Q: What surface does this antibody Fv cover on its target, an HPr domain-containing protein from Paenibacillus?
Target: MKALKITMQTDGFPVLFAKQLSQAAAAYTSEIRIIWEERNIISDVKSILGLMALEVKKGTVLTLTFDGSDEEQAMELEKLFE
Starting antibody: VH: EVQLQQSGAELVRPGSSVKISCKGSGYDFTSSAINWVKQRPGQGLEWIGQILALIDIANYNGKFKGKATLTADKSSSTAYMQLSSLTSEDSAVYFCASGLDFLQLEFLFWGQGTSVTVSS VL: DIVLTQSPASLTVSLGQRATISCRASESLYFDGNNYLHWYQQKPGQPPKLLIYRASNLASGIPARFSGSGSRTDFTLTINPVEADDVATYYCQQSYDYPFTFGGGTKLEIK

A: It covers the target's loop at Q9 to P14, the helix from V15 to A24, and patches around M52 and K79. Numbering is sequential along each chain, not a standard antibody scheme. All structures and outcomes here are computed, not measured. Each variant is compared with the template, the best design so far.

Q: With heavy-chain D101->E + light-chain F31->L, would the complex be more or less stable?

A: Much less stable, by prediction. Heavy-chain D101 only grazes target E82, while light-chain F31 covers target G12, F13, P14 and M52. Losing that ring may matter, but the variant has no reliable placement to show it.

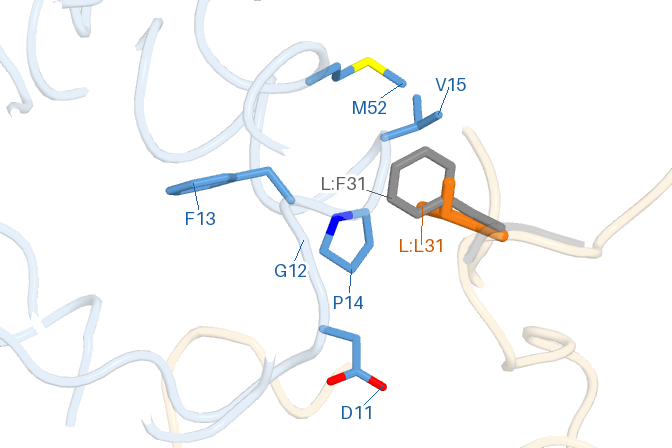
Light-chain F31->L overlaid on the template's pose near target G12 to P14 and M52, with old side chain gray, new orange and target blue. Dashes in these pictures mark polar contacts in a single prediction; the discussion ignores those that don't recur across predictions.

Q: Is binding diminished with heavy-chain D28->Y + heavy-chain L54->F + light-chain Y98->F?

A: Yes, predicted binding falls sharply. The changes remove heavy-chain D28's salt bridge to target K79 and light-chain Y98's hydrogen bond to target Q20, and add bulk beside target E76 and K79. The modelled arrangement is too uncertain to apportion blame.

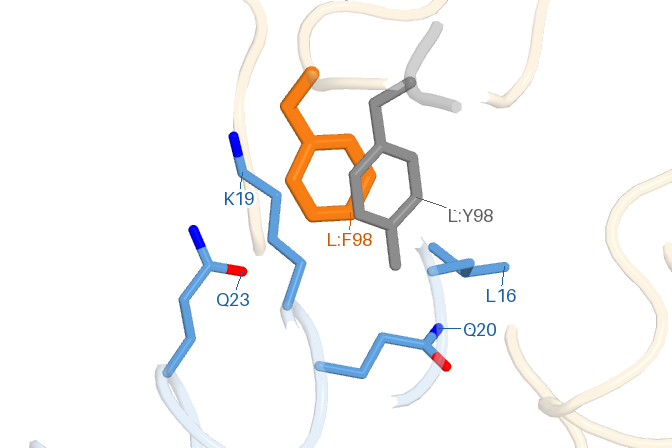
Light-chain Y98->F beside target L16, K19 and Q20.

Q: Predict the consequence of heavy-chain I57->R for target engagement.

A: Probably far weaker engagement. This CDR-H2 isoleucine rests against target Q23. A long, charged arginine may suit the spot poorly, though no dependable complex emerges.

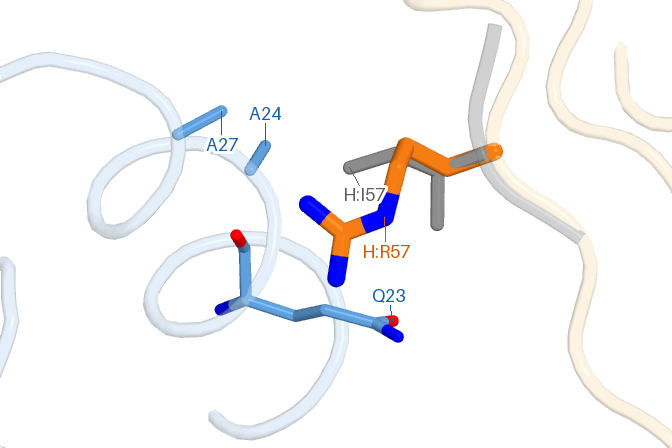
Heavy-chain I57->R overlaid on the template's pose near target Q23 and A24.

Q: Does heavy-chain L105->F + light-chain S95->N damage the interface?

A: Yes, binding likely suffers badly. Heavy-chain L105 lies against target L16, which light-chain S95 just brushes. Enlarging both could crowd it, but the variant's position is unresolved.

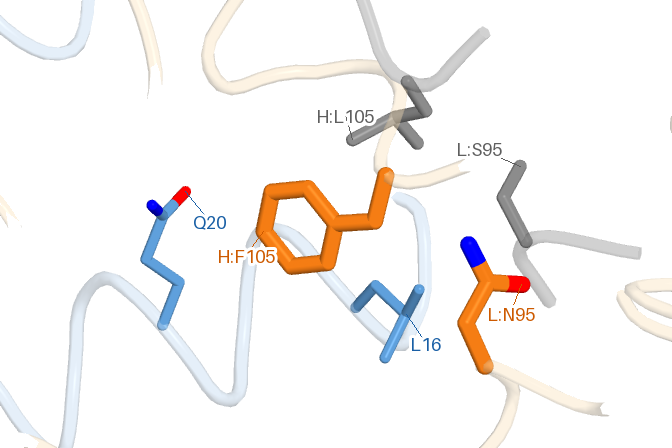
Heavy-chain L105->F + light-chain S95->N near target L16 and Q20.

Q: Does heavy-chain L54->K make it bind better?

A: No, it is predicted to bind worse. The leucine's nonpolar contact with target E76 and K79 is traded for a charged side chain, with no trustworthy picture of where that goes.

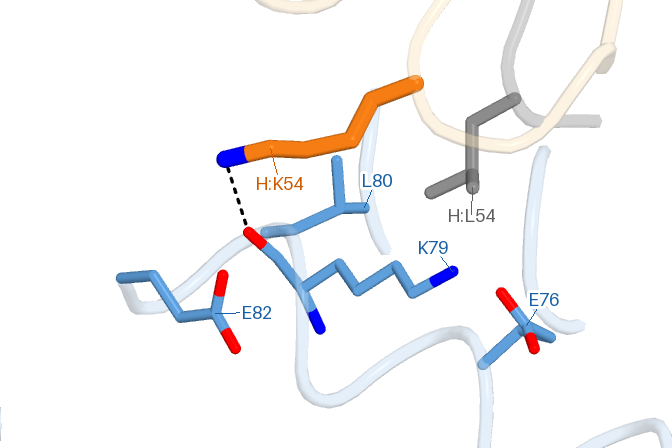
Heavy-chain L54->K near target E76 and K79.

Q: Would heavy-chain L54->K + light-chain F31->Y + light-chain D32->Y make the complex more or less stable?

A: More stable in the model, and this becomes the template. In CDR-L1, Y31 keeps the old ring contacts and adds hydrogen bonds to the backbone of target F13 and M52. Light-chain Y32 exchanges a hydrogen bond to target G12's backbone for one to E55's, and lies along target D11, G12 and E55. Heavy-chain K54 hydrogen-bonds to target K79's backbone. Since the lysine loses alone, the tyrosines probably drive the gain.

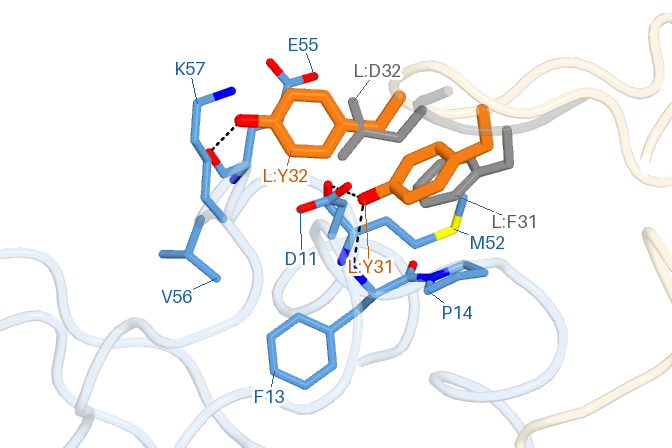
Light-chain F31->Y + D32->Y among target D11, F13, M52 and E55.

Q: Does heavy-chain I57->R diminish binding on this template?

A: Yes, predicted binding is diminished. Arginine keeps contact with target Q23 but loses A24, and hydrogen bonds from heavy-chain Q50 and N59 to target Q20 and Q23 disappear. A compact hydrophobic side chain seems to fit this helix better.

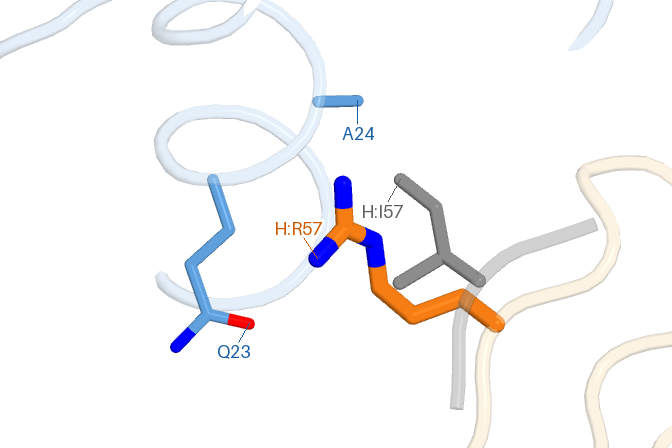
Heavy-chain I57->R beside target Q23 and A24.

Q: What should heavy-chain I57->L + light-chain Y98->R do to engagement?

A: Probably weaken it greatly. Heavy-chain I57 meets target Q23 and A24, while light-chain Y98 spans target L16, K19 and Q20. Arginine would bring positive charge near that lysine, a possible cause, but no credible complex is predicted.

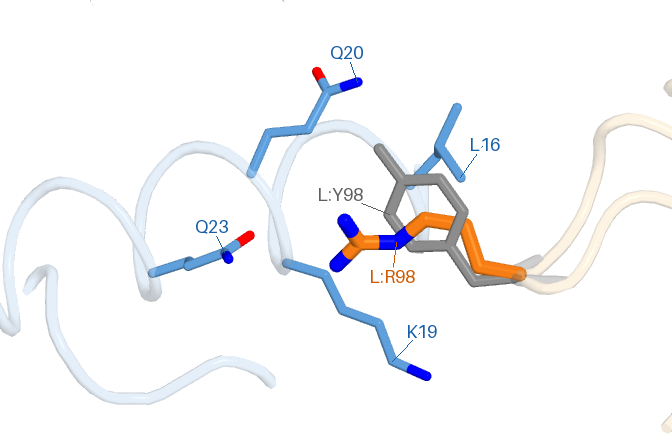
Light-chain Y98->R overlaid on the template's pose near target L16, K19 and Q20.

Q: Can you tell me whether light-chain Y31->E + Y32->N + F100->L damages the interface?

A: Yes, binding likely suffers. The antibody shifts, and light-chain E31 reaches target V15 instead of the G12 to P14 loop and M52. Light-chain N32 and L100 keep no lasting hold on the target. Losing both CDR-L1 rings plausibly unseats the antibody.

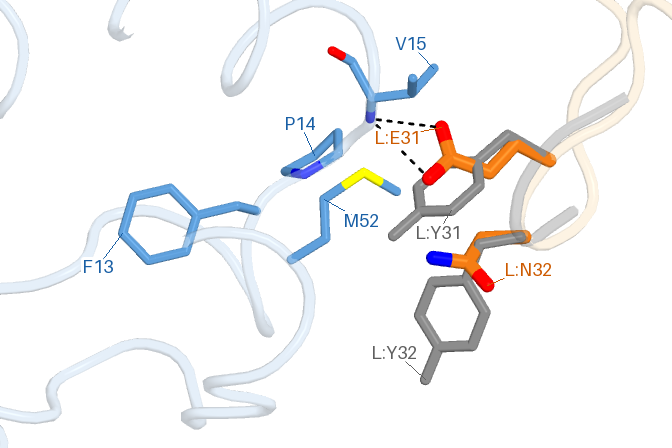
Light-chain Y31->E + Y32->N near target P14 and V15, with the template overlaid on the new pose.

Q: Is binding better with heavy-chain L105->F + light-chain Y32->F?

A: Yes, predicted binding rises substantially, making this the template. Heavy-chain F105, in CDR-H3, now reaches target P14 as well as L16. Light-chain F32 gives up its hydrogen bond to target E55 but extends to V56 and K57. Broader packing probably helps, though neither change is tested alone.

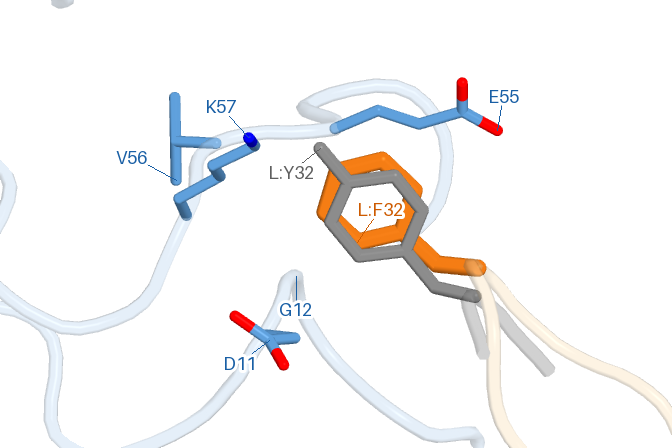
Light-chain Y32->F against target D11, G12 and E55 to K57.

Q: With light-chain Y31->F, is the complex more or less stable?

A: Less stable, as computed. The ring keeps its contacts, but the hydrogen bonds to the backbone of target F13 and M52 vanish. This isolates the hydroxyl, which appears to anchor the ring.

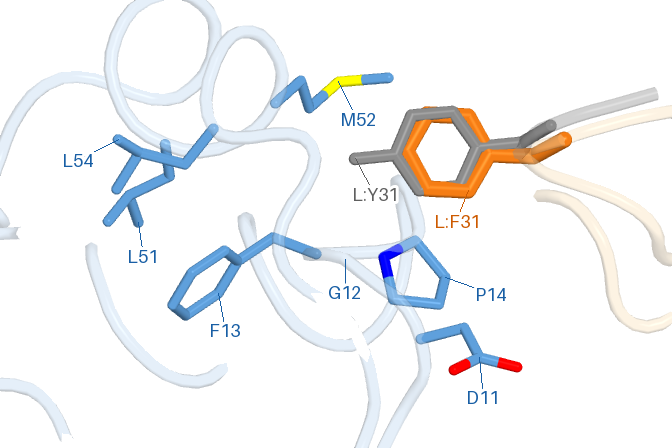
Light-chain Y31->F beside target F13, P14 and M52.

Q: Is binding diminished in the light-chain Y36->N variant?

A: Yes, severely, in the prediction. This CDR-L1 tyrosine sits against target P14, and the shorter asparagine makes no consistent contact. Aromatic rings pair well with proline, which may explain the cost. A hydrogen bond from heavy-chain K54's backbone to target K79 also goes.

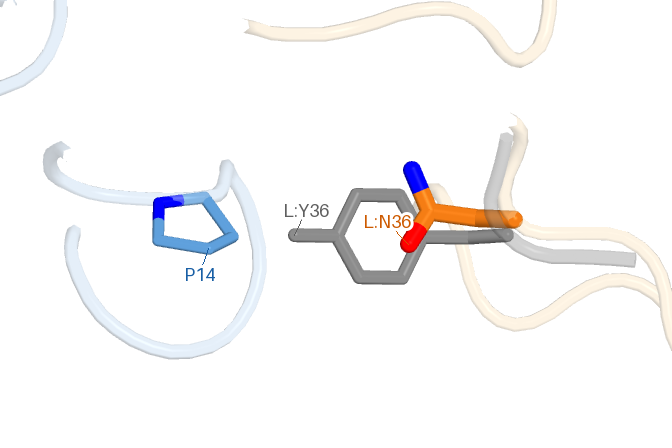
Light-chain Y36->N beside target P14.

Q: Predict how light-chain Y96->N affects engagement.

A: Probably much weaker engagement. This CDR-L3 tyrosine covers target V15, whereas asparagine only skims V15 and L16, likely leaving hydrophobic surface poorly buried. The same heavy-chain K54 hydrogen bond is lost.

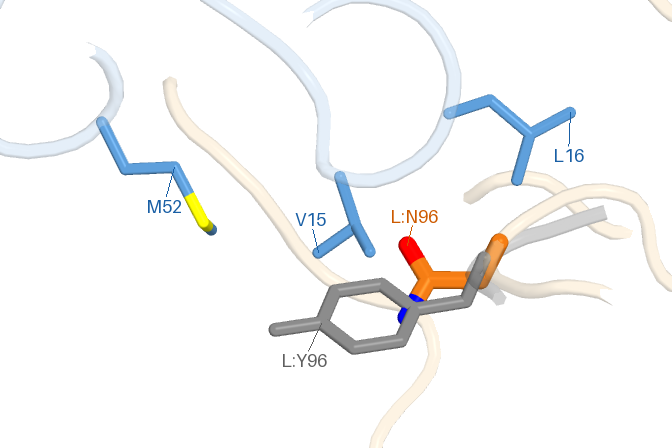
Light-chain Y96->N near target V15 and L16.

Q: Does light-chain F100->L damage the interface?

A: No, it likely benefits binding, and becomes the template. Leucine touches target L16 just as phenylalanine does, while heavy-chain F102 loses contact with target Q20. These contacts don't explain the gain.

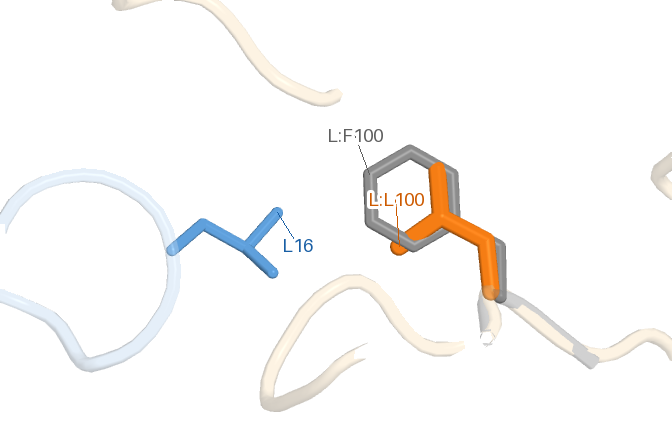
Light-chain F100->L against target L16.

Q: Does heavy-chain F102->H + light-chain Y31->L + light-chain Y98->I improve binding?

A: No, it is expected to bind far worse. Heavy-chain H102 stays against target F17 and L80 and adds hydrogen bonds. However, light-chain L31 loses target G12, F13 and its backbone hydrogen bonds, and light-chain I98 cannot hydrogen-bond to target Q20. The lost tyrosines are plausible causes, though their shares are unknown.

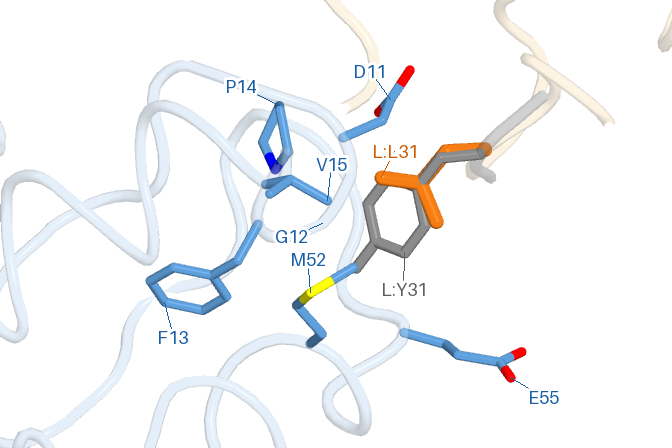
Light-chain Y31->L near target G12 to P14 and M52.

Q: Would heavy-chain L103->F + light-chain F32->D leave the complex more or less stable?

A: Far less stable, by prediction. Heavy-chain F103 adds target P14 and F81 to its contacts with Q9, T10 and F17. But light-chain D32 lets go of the target, perhaps repelled by acidic D11 and E55. Heavy-chain Q50 also loses its hydrogen bond to target Q20. Neither change can be judged separately.

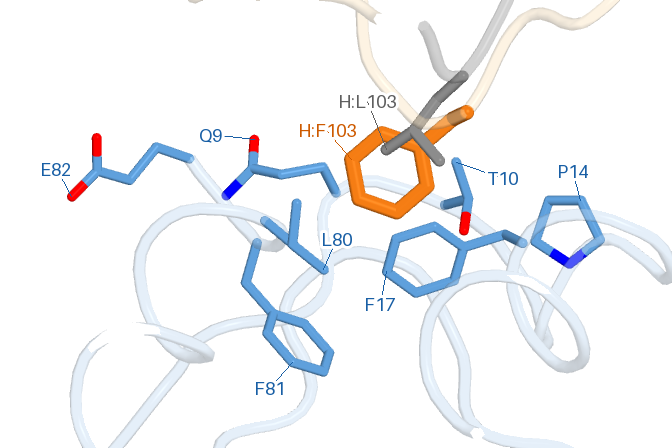
Heavy-chain L103->F among target Q9, T10, P14, F17 and F81.

Q: Which design is best overall?

A: The one carrying heavy-chain L54->K + L105->F and light-chain F31->Y + D32->F + F100->L, predicted to bind far better than the start.
Final antibody: VH: EVQLQQSGAELVRPGSSVKISCKGSGYDFTSSAINWVKQRPGQGLEWIGQILAKIDIANYNGKFKGKATLTADKSSSTAYMQLSSLTSEDSAVYFCASGLDFLQFEFLFWGQGTSVTVSS VL: DIVLTQSPASLTVSLGQRATISCRASESLYYFGNNYLHWYQQKPGQPPKLLIYRASNLASGIPARFSGSGSRTDFTLTINPVEADDVATYYCQQSYDYPLTFGGGTKLEIK

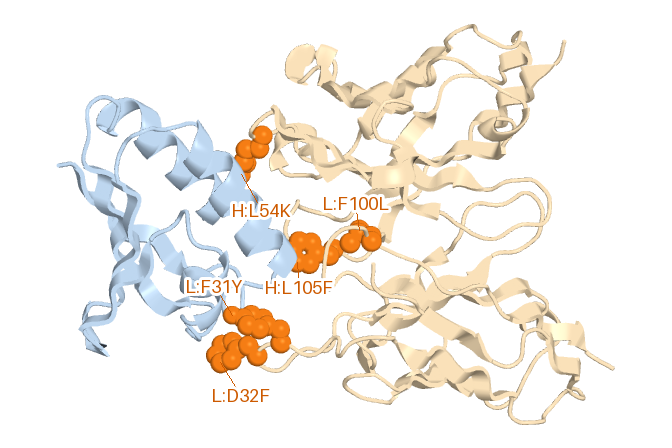
The final complex, target pale blue and antibody pale orange, with changed side chains as orange spheres.

Q: What does this target want from a binder?

A: The predictions favor aromatic cover over the target's G12 to V15 stretch. The clearest cases are light-chain Y31, whose hydroxyl reaches the target backbone, Y36 against target P14, and Y96 against target V15. Hydrophobic side chains around target L16 also fare well: leucine at light-chain 100 and, less certainly, phenylalanine at heavy-chain 105.

Combined changes suggest keeping a ring at light-chain 32 and tyrosine at light-chain 98, which hydrogen-bonds to target Q20. Heavy-chain F102 and L103 cover target F17, and light-chain D97 pairs with target K19. Heavy-chain K54 succeeds only alongside other changes.

The predictions disfavor arginine in place of heavy-chain I57, and small polar or acidic residues in place of the light-chain rings at 31, 32, 36 and 96.